Biochemist: The target is an HPr family phosphocarrier protein from Bacillales: MLSHTETMVRIVQEANEFQSSIVLKYNNKFIDAKSLLGLYTTMSDSEEYELHVNGTDAAEATKAMVQVFEKYGLRVKVAAS

The starting design is a 68-residue minibinder: NEFIERVRTLIRAFIKVMRILFGRIERLIETGEATPKKLAKQFKMIARDIRVFLRLLREIIEEYEENN

Co-folded model of the target and the binder:
């Protein structure tokens, strides 16, 4: 079982494998999923985030991010592109 | 004081994040796994978080100035 910090590191590592912009929306705030500081200051395991992905590899990035969130028991829904 | 607490919280978060990211670089070097490509990738992540830190700090300052 990974700690909250280790979970965020894994999310950031996965996001940084893709060229697409990967952004999480929560309460009208946008969090860059490639920023560990952004996740650390904002993300909690009790929130549902909206996943926004834009770029040439967006389909692959979206699939990977959903899988990472599910693997660590986090809730996310995919925004319409 | 809300302003001081927000700044303190951001600084503590930034210090912790920097320790994590630089710690990963140190481990790559110590284990012999460091390559220029891997190090550049880690430094790009660090640079991104420095930009995020400055943006968040600016937001705290601007919100304070707007309300005081």
């Amino acid at each position: 079982m990974l700690s909250h910090t280790e979970t965020m590191v894994r999310i950031v590592q996965e996001a940084n494998e893709f060229q697409s912009s990967i952004v999480l929306k929560y309460n009208n705030k946008f969090i860059d999923a490639k920023s560990l500081l952004g996740l650390y200051t904002t993300m909690s395991d009790s929130e549902e985030y909206e996943l926004h992905v834009n770029g040439t590899d967006a389909a692959e990035a979206t699939k990977a991010m959903v899988q990472v969130f599910e693997k660590y028991g986090l809730r996310v829904k995919v925004a319409a592109s | 004081n809300e302003f001081i607490e927000r700044v303190r919280t951001l600084i503590r978060a930034f210090i912790k994040v920097m320790r994590i990211l630089f710690g990963r670089i140190e481990r790559l070097i110590e284990t012999g796994e460091a390559t220029p490509k891997k190090l550049a990738k880690q430094f790009k992540m660090i640079a991104r978080d420095i930009r995020v830190f400055l943006r968040l700090l600016r937001e705290i300052i601007e919100e304070y100035e707007e309300n005081n």

How do they meet?

Structural biologist: The site centres on a hydrophobic patch formed by the target's L36, L37 and Y40. The binder covers it with A13, K16, V17, I20 and L21 from helix 1, and V52 and F53 from helix 2. Binder D49 hydrogen-bonds to target S35 and the backbone of L36 and L37, while binder K41 and R48 form salt bridges with target E17 and D32, respectively. These structures and all the binding effects, however believable, are computed rather than measured.

Biochemist: What happens with D49Q and F53L, in the binder's helix 2?

Structural biologist: Predicted affinity is far lower. D49 hydrogen-bonds to the target's S35 to L37 stretch and F53 rests on L37, but the candidate has no reliable pose to compare. Glutamine is longer than aspartate and uncharged, so it may fit that stretch poorly, though either mutation could be responsible.

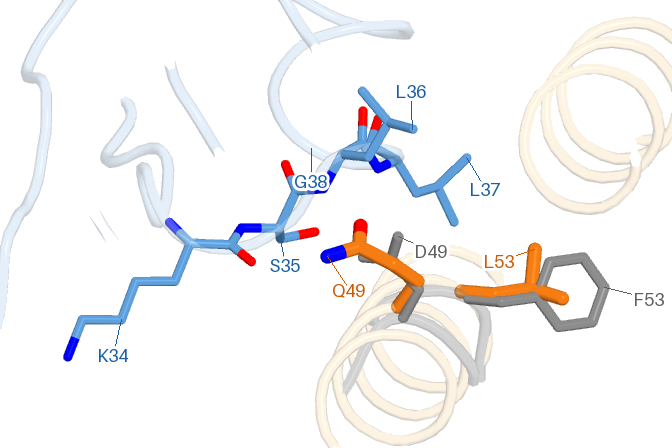
D49Q and F53L laid onto the earlier pose beside target K34 to G38, with old side chains gray, new ones orange and target residues blue. Throughout, dashed lines are the polar contacts of just the one model drawn; the text goes by what most predictions agree on, which may be fewer bonds.

Biochemist: And V17T with I20L, in helix 1?

Structural biologist: The modelled interaction gets weaker. T17 keeps valine's contacts with target L36, L37 and Y40. L20 still touches target L36, and both it and binder K16 now reach target T5. Those added contacts do not explain the decline, although a hydroxyl in a hydrophobic patch or leucine's different branching could carry a cost.

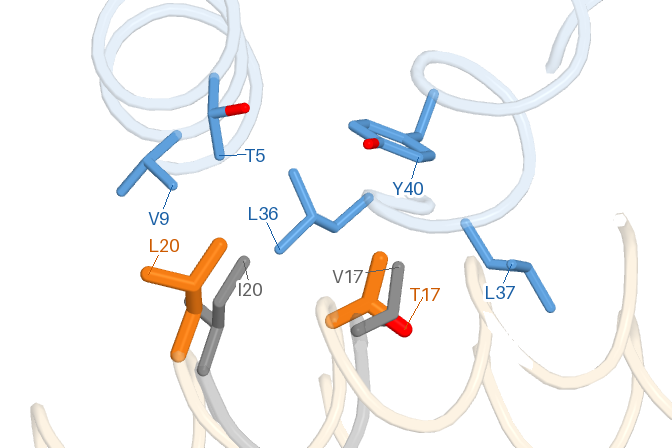
V17T and I20L with target T5, V9, L36, L37 and Y40.

Biochemist: How do L21T and L56V fare?

Structural biologist: They give far lower predicted affinity. In the starting design, L21 lies against target L36, and L56, on helix 2, grazes target T41. The candidate cannot be placed with confidence. Both side chains get shorter, which might leave the patch less well covered.

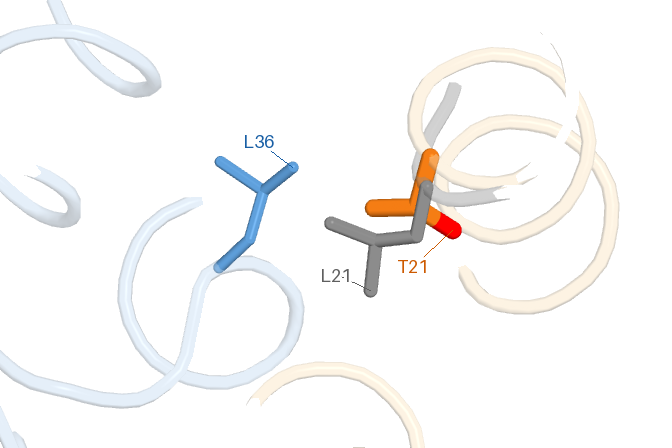
L21T beside target L36.

Biochemist: What about A13V and M45Q?

Structural biologist: The modelled interaction gets much weaker, so the starting design stays. A13 sits against target Y40 and M45 against target N16, while their replacements have no dependable pose. Valine might crowd a space suited to alanine, but its effect cannot be separated from glutamine's.

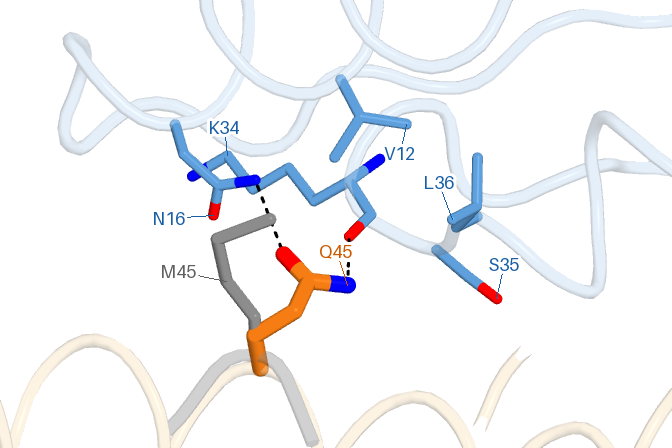
M45Q with target V12, N16, K34, S35 and L36.

Biochemist: What comes of E26D and L56M?

Structural biologist: Predicted affinity is higher, and this candidate becomes the working design. Where L56 only brushes target T41, M56 settles against target L37. Methionine's long, flexible side chain plausibly extends the hydrophobic cover. Position 26, on helix 1, has no steady target contact before or after, so L56M is the likelier contributor, though both mutations carry forward together.

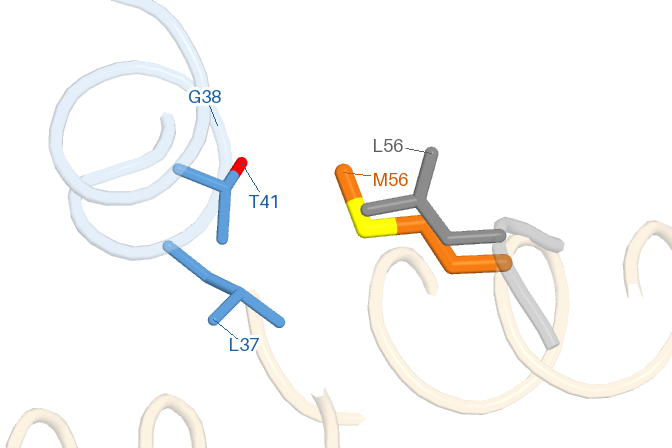
L56M with target L37, G38 and T41.

Biochemist: On that background, what do D49N and F53H do?

Structural biologist: They make the modelled interaction much weaker. No trustworthy pose shows what replaces D49's hydrogen bonds or F53's packing against target L37. Asparagine is about aspartate's size, hinting that negative charge matters near the target's backbone amides. However, histidine also puts a more polar ring at a hydrophobic contact.

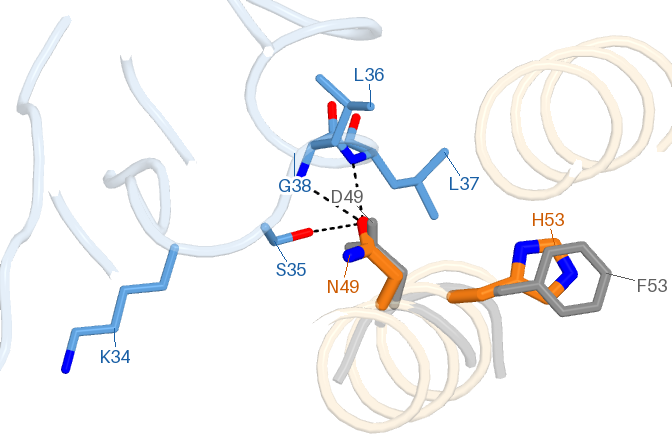
D49N and F53H beside target K34 to G38.

Biochemist: And F14Y with V17W, in helix 1?

Structural biologist: Predicted affinity is much lower. F14 skims target L37, and V17 nestles among target L36, L37 and Y40. The candidate's placement is uncertain, but tryptophan may simply be too bulky for valine's space.

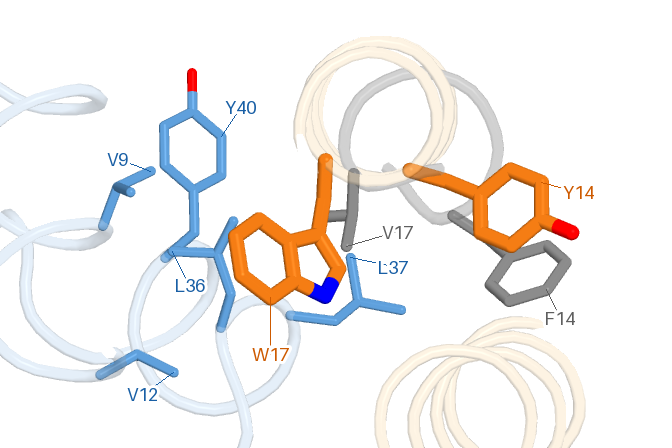
V17W and F14Y with target V9, V12, L36, L37 and Y40.

Biochemist: How about K16F and L54R?

Structural biologist: The modelled interaction gets stronger, and both join the working design. K16 leans on target Y40, whereas F16 touches both Y40 and target T5. An aromatic ring probably suits the tyrosine ring and threonine methyl group better than a charged lysine does. Position 54, on helix 2, makes no lasting target contact either way, although an indirect contribution remains possible.

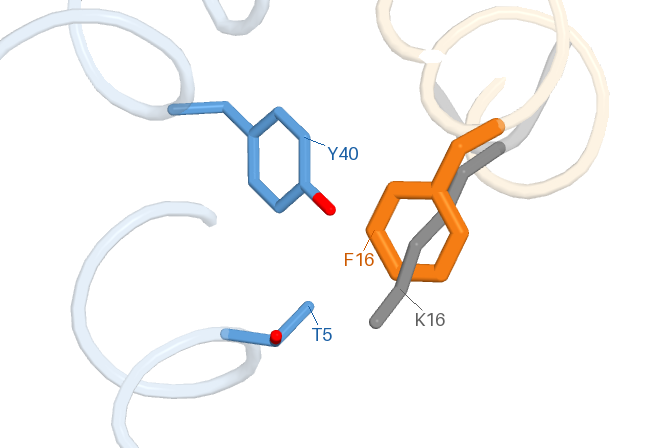
K16F with target T5 and Y40.

Biochemist: What is the result of L21E and F53M?

Structural biologist: Far lower predicted affinity. L21 packs against target L36 and F53 against target L37, but their replacements hardly reach those leucines. Glutamate's charge is a poor match for a hydrocarbon surface, and methionine lacks phenylalanine's broad face, so both may loosen the packing.

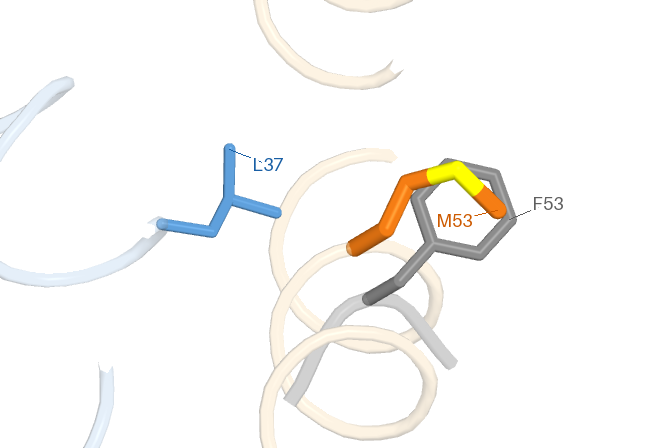
F53M beside target L37.

Biochemist: What about M45T and D49T, in helix 2?

Structural biologist: The modelled interaction gets far weaker, with no convincing pose. In the working design, M45 lightly touches target V12 and N16, while D49 retains its hydrogen bonds. Threonine can hydrogen-bond too, but its neutral hydroxyl probably cannot stand in for a carboxylate that engages target S35 and the neighbouring backbone together.

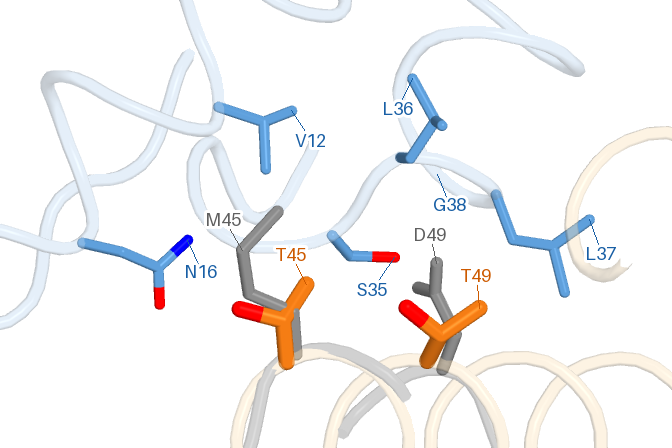
D49T and M45T laid onto the earlier pose, with target V12, N16 and S35 to G38.

Biochemist: And F16M together with R48L?

Structural biologist: Predicted affinity is much lower, and the binder shifts. Position 16 leaves target T5 and Y40 for target Q13 and N16. R48 lies along target D32, K34 and S35, whereas L48 meets L37 and cannot form the salt bridge to D32. Losing an aromatic contact and a charge pair together may remove what holds the binder in register.

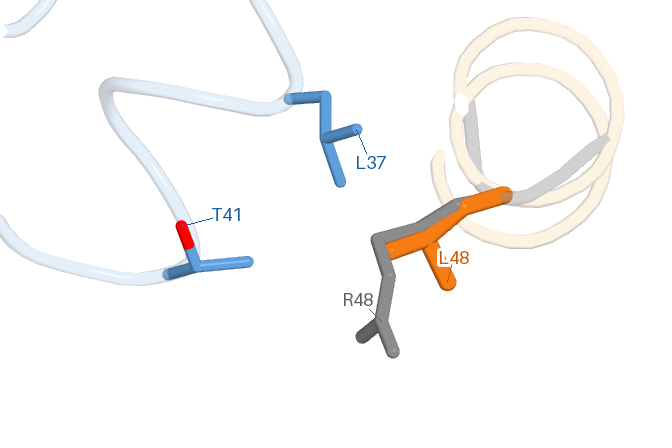
R48L with target L37 and T41, the old binder laid onto the new pose.

Biochemist: How does V17T do when paired with M56Q?

Structural biologist: Predicted affinity is about the same, so neither is adopted. T17 again preserves the contacts with target L36, L37 and Y40. Position 56 trades packing against target L37 for a hydrogen bond to target T41. Both mutations could be nearly neutral, or one could offset the other.

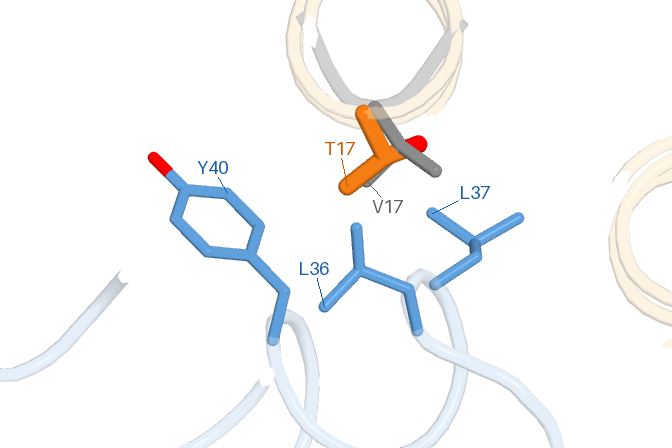
V17T with target L36, L37 and Y40.

Biochemist: What do F16H and V52L give?

Structural biologist: A weaker modelled interaction. H16 keeps target Y40 but loses T5. L52 touches target L37 as valine does, yet binder F53 and M56 both lose that leucine, with M56 moving to target T41. The larger residue at 52 may displace its neighbours, and histidine's smaller, polar ring may add to the cost.

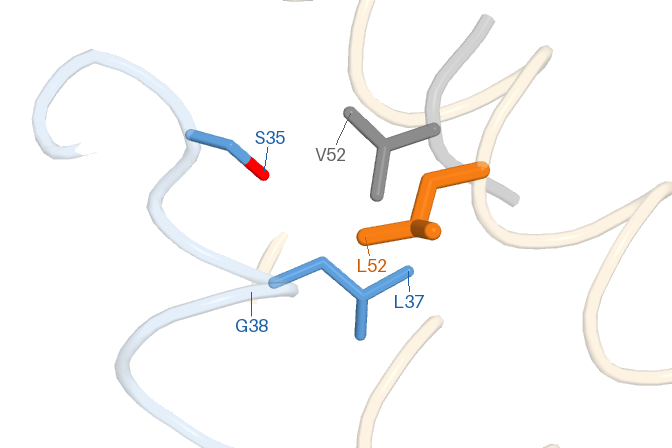
V52L with target S35, L37 and G38.

Biochemist: What happens with D49E and V52I?

Structural biologist: Predicted affinity is far lower. Without a credible pose, the fate of D49's hydrogen bonds and V52's contact with target L37 is unknown. Glutamate keeps the charge but adds a methylene, suggesting that reach matters at 49. Isoleucine's extra bulk could also interfere.

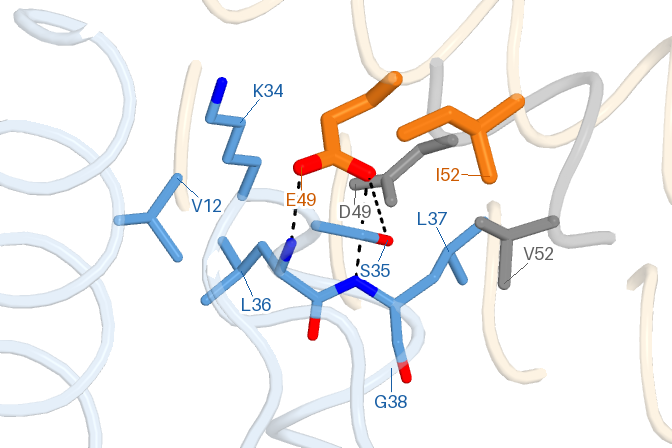
D49E and V52I with target V12 and K34 to G38.

Biochemist: And F14Q with L21Y, in helix 1?

Structural biologist: Here the modelled interaction gets much weaker. Q14 contacts target L37 more than F14 does, and Y21 remains on target L36, but binder V52 loses L37. These contacts do not readily explain so large a decline. Tyrosine's bulk might disturb how the helices sit.

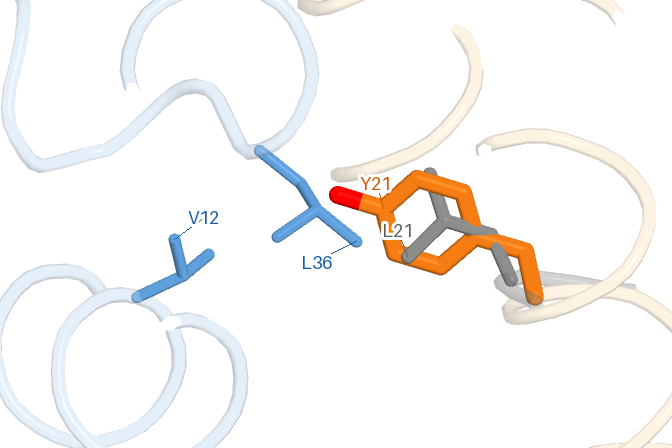
L21Y with target V12 and L36.

Biochemist: How do R48K and V52F turn out?

Structural biologist: Their predicted affinity is much lower. K48 retains the salt bridge to target D32 and contacts with K34 and S35, though it no longer packs against D32. F52 reaches target G38 as well as L37. Binder F14 gains contact with that leucine, but F53 and M56 lose it, as in the V52L candidate. That repetition suggests crowding at 52.

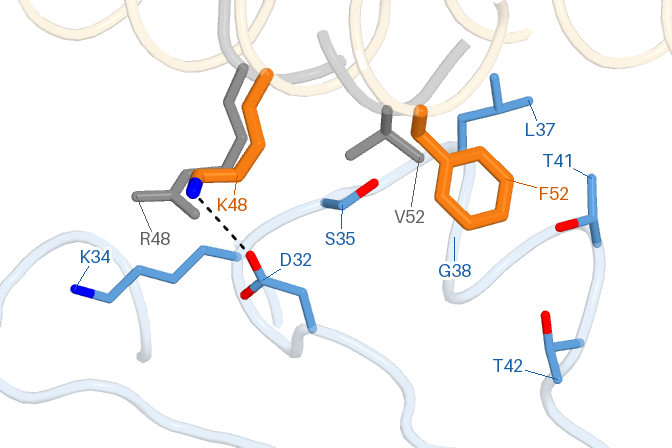
R48K and V52F with target D32, K34, S35, L37, G38, T41 and T42.

Biochemist: What about L21I and D49H?

Structural biologist: The modelled interaction gets far weaker, and the candidate finds no reliable placement. Isoleucine changes the shape of the side chain that meets target L36. Histidine, bulky and mostly neutral, seems unlikely to reproduce aspartate's hydrogen bonds around target S35.

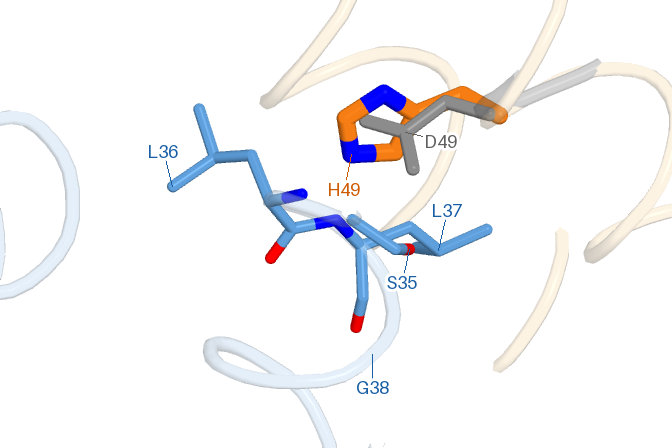
D49H laid onto the earlier pose, with target S35 to G38.

Biochemist: And R24M with K38R?

Structural biologist: Predicted affinity is higher, so both enter the working design. On helix 1, R24 touches target V9 and Q13, while M24 touches only V9. An uncharged, hydrophobic side chain may suit that valine better, even with the Q13 contact gone. Binder position 38, on helix 2, has no persistent target contact in either form, but its contribution cannot be excluded.

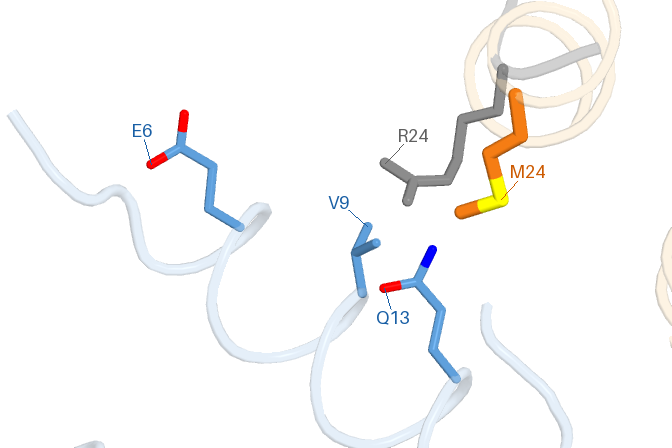
R24M with target E6, V9 and Q13.

Biochemist: Which design is best overall?

Structural biologist: The one carrying K16F, R24M, E26D, K38R, L54R and L56M, whose predicted affinity is far higher than the starting design's: NEFIERVRTLIRAFIFVMRILFGMIDRLIETGEATPKRLAKQFKMIARDIRVFRRMLREIIEEYEENN

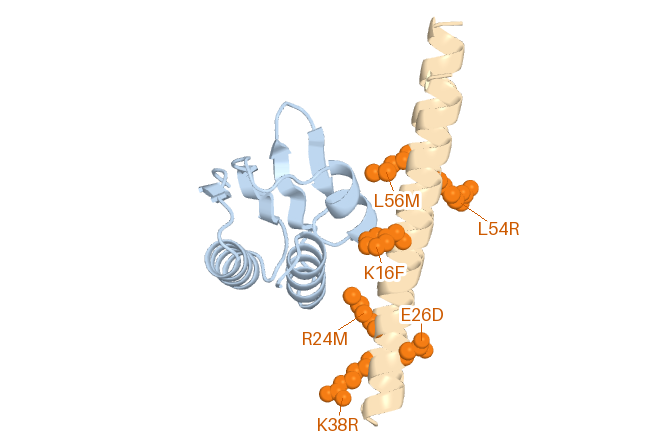
The whole final complex, with the target pale blue, the binder pale orange and side chains that differ from the start as orange spheres.

Biochemist: So what does this target want from a binder?

Structural biologist: The predictions favor closely fitted hydrophobic cover over target L36, L37 and Y40. On the binder, that means small A13, compact V17 and V52, aliphatic I20 and L21, and aromatic F53. Around that core, they favor an aromatic ring at 16 against target T5 and Y40, and methionines at 24 and 56 against target V9 and L37.

They also favor keeping the polar anchors: binder D49 for target S35 and the adjoining backbone, R48 for target D32, and K41 for target E17, with M45 resting on target N16. Every candidate replacing D49 loses a reliable pose, and every one replacing L21 or R48 has far lower predicted affinity. Because the mutations come in pairs, individual effects remain inferences, and K41 is never varied. Within those limits, the predictions argue against replacing D49, L21 or R48, adding bulk at 13, 17 or 52, or giving up phenylalanine at 16 or 53.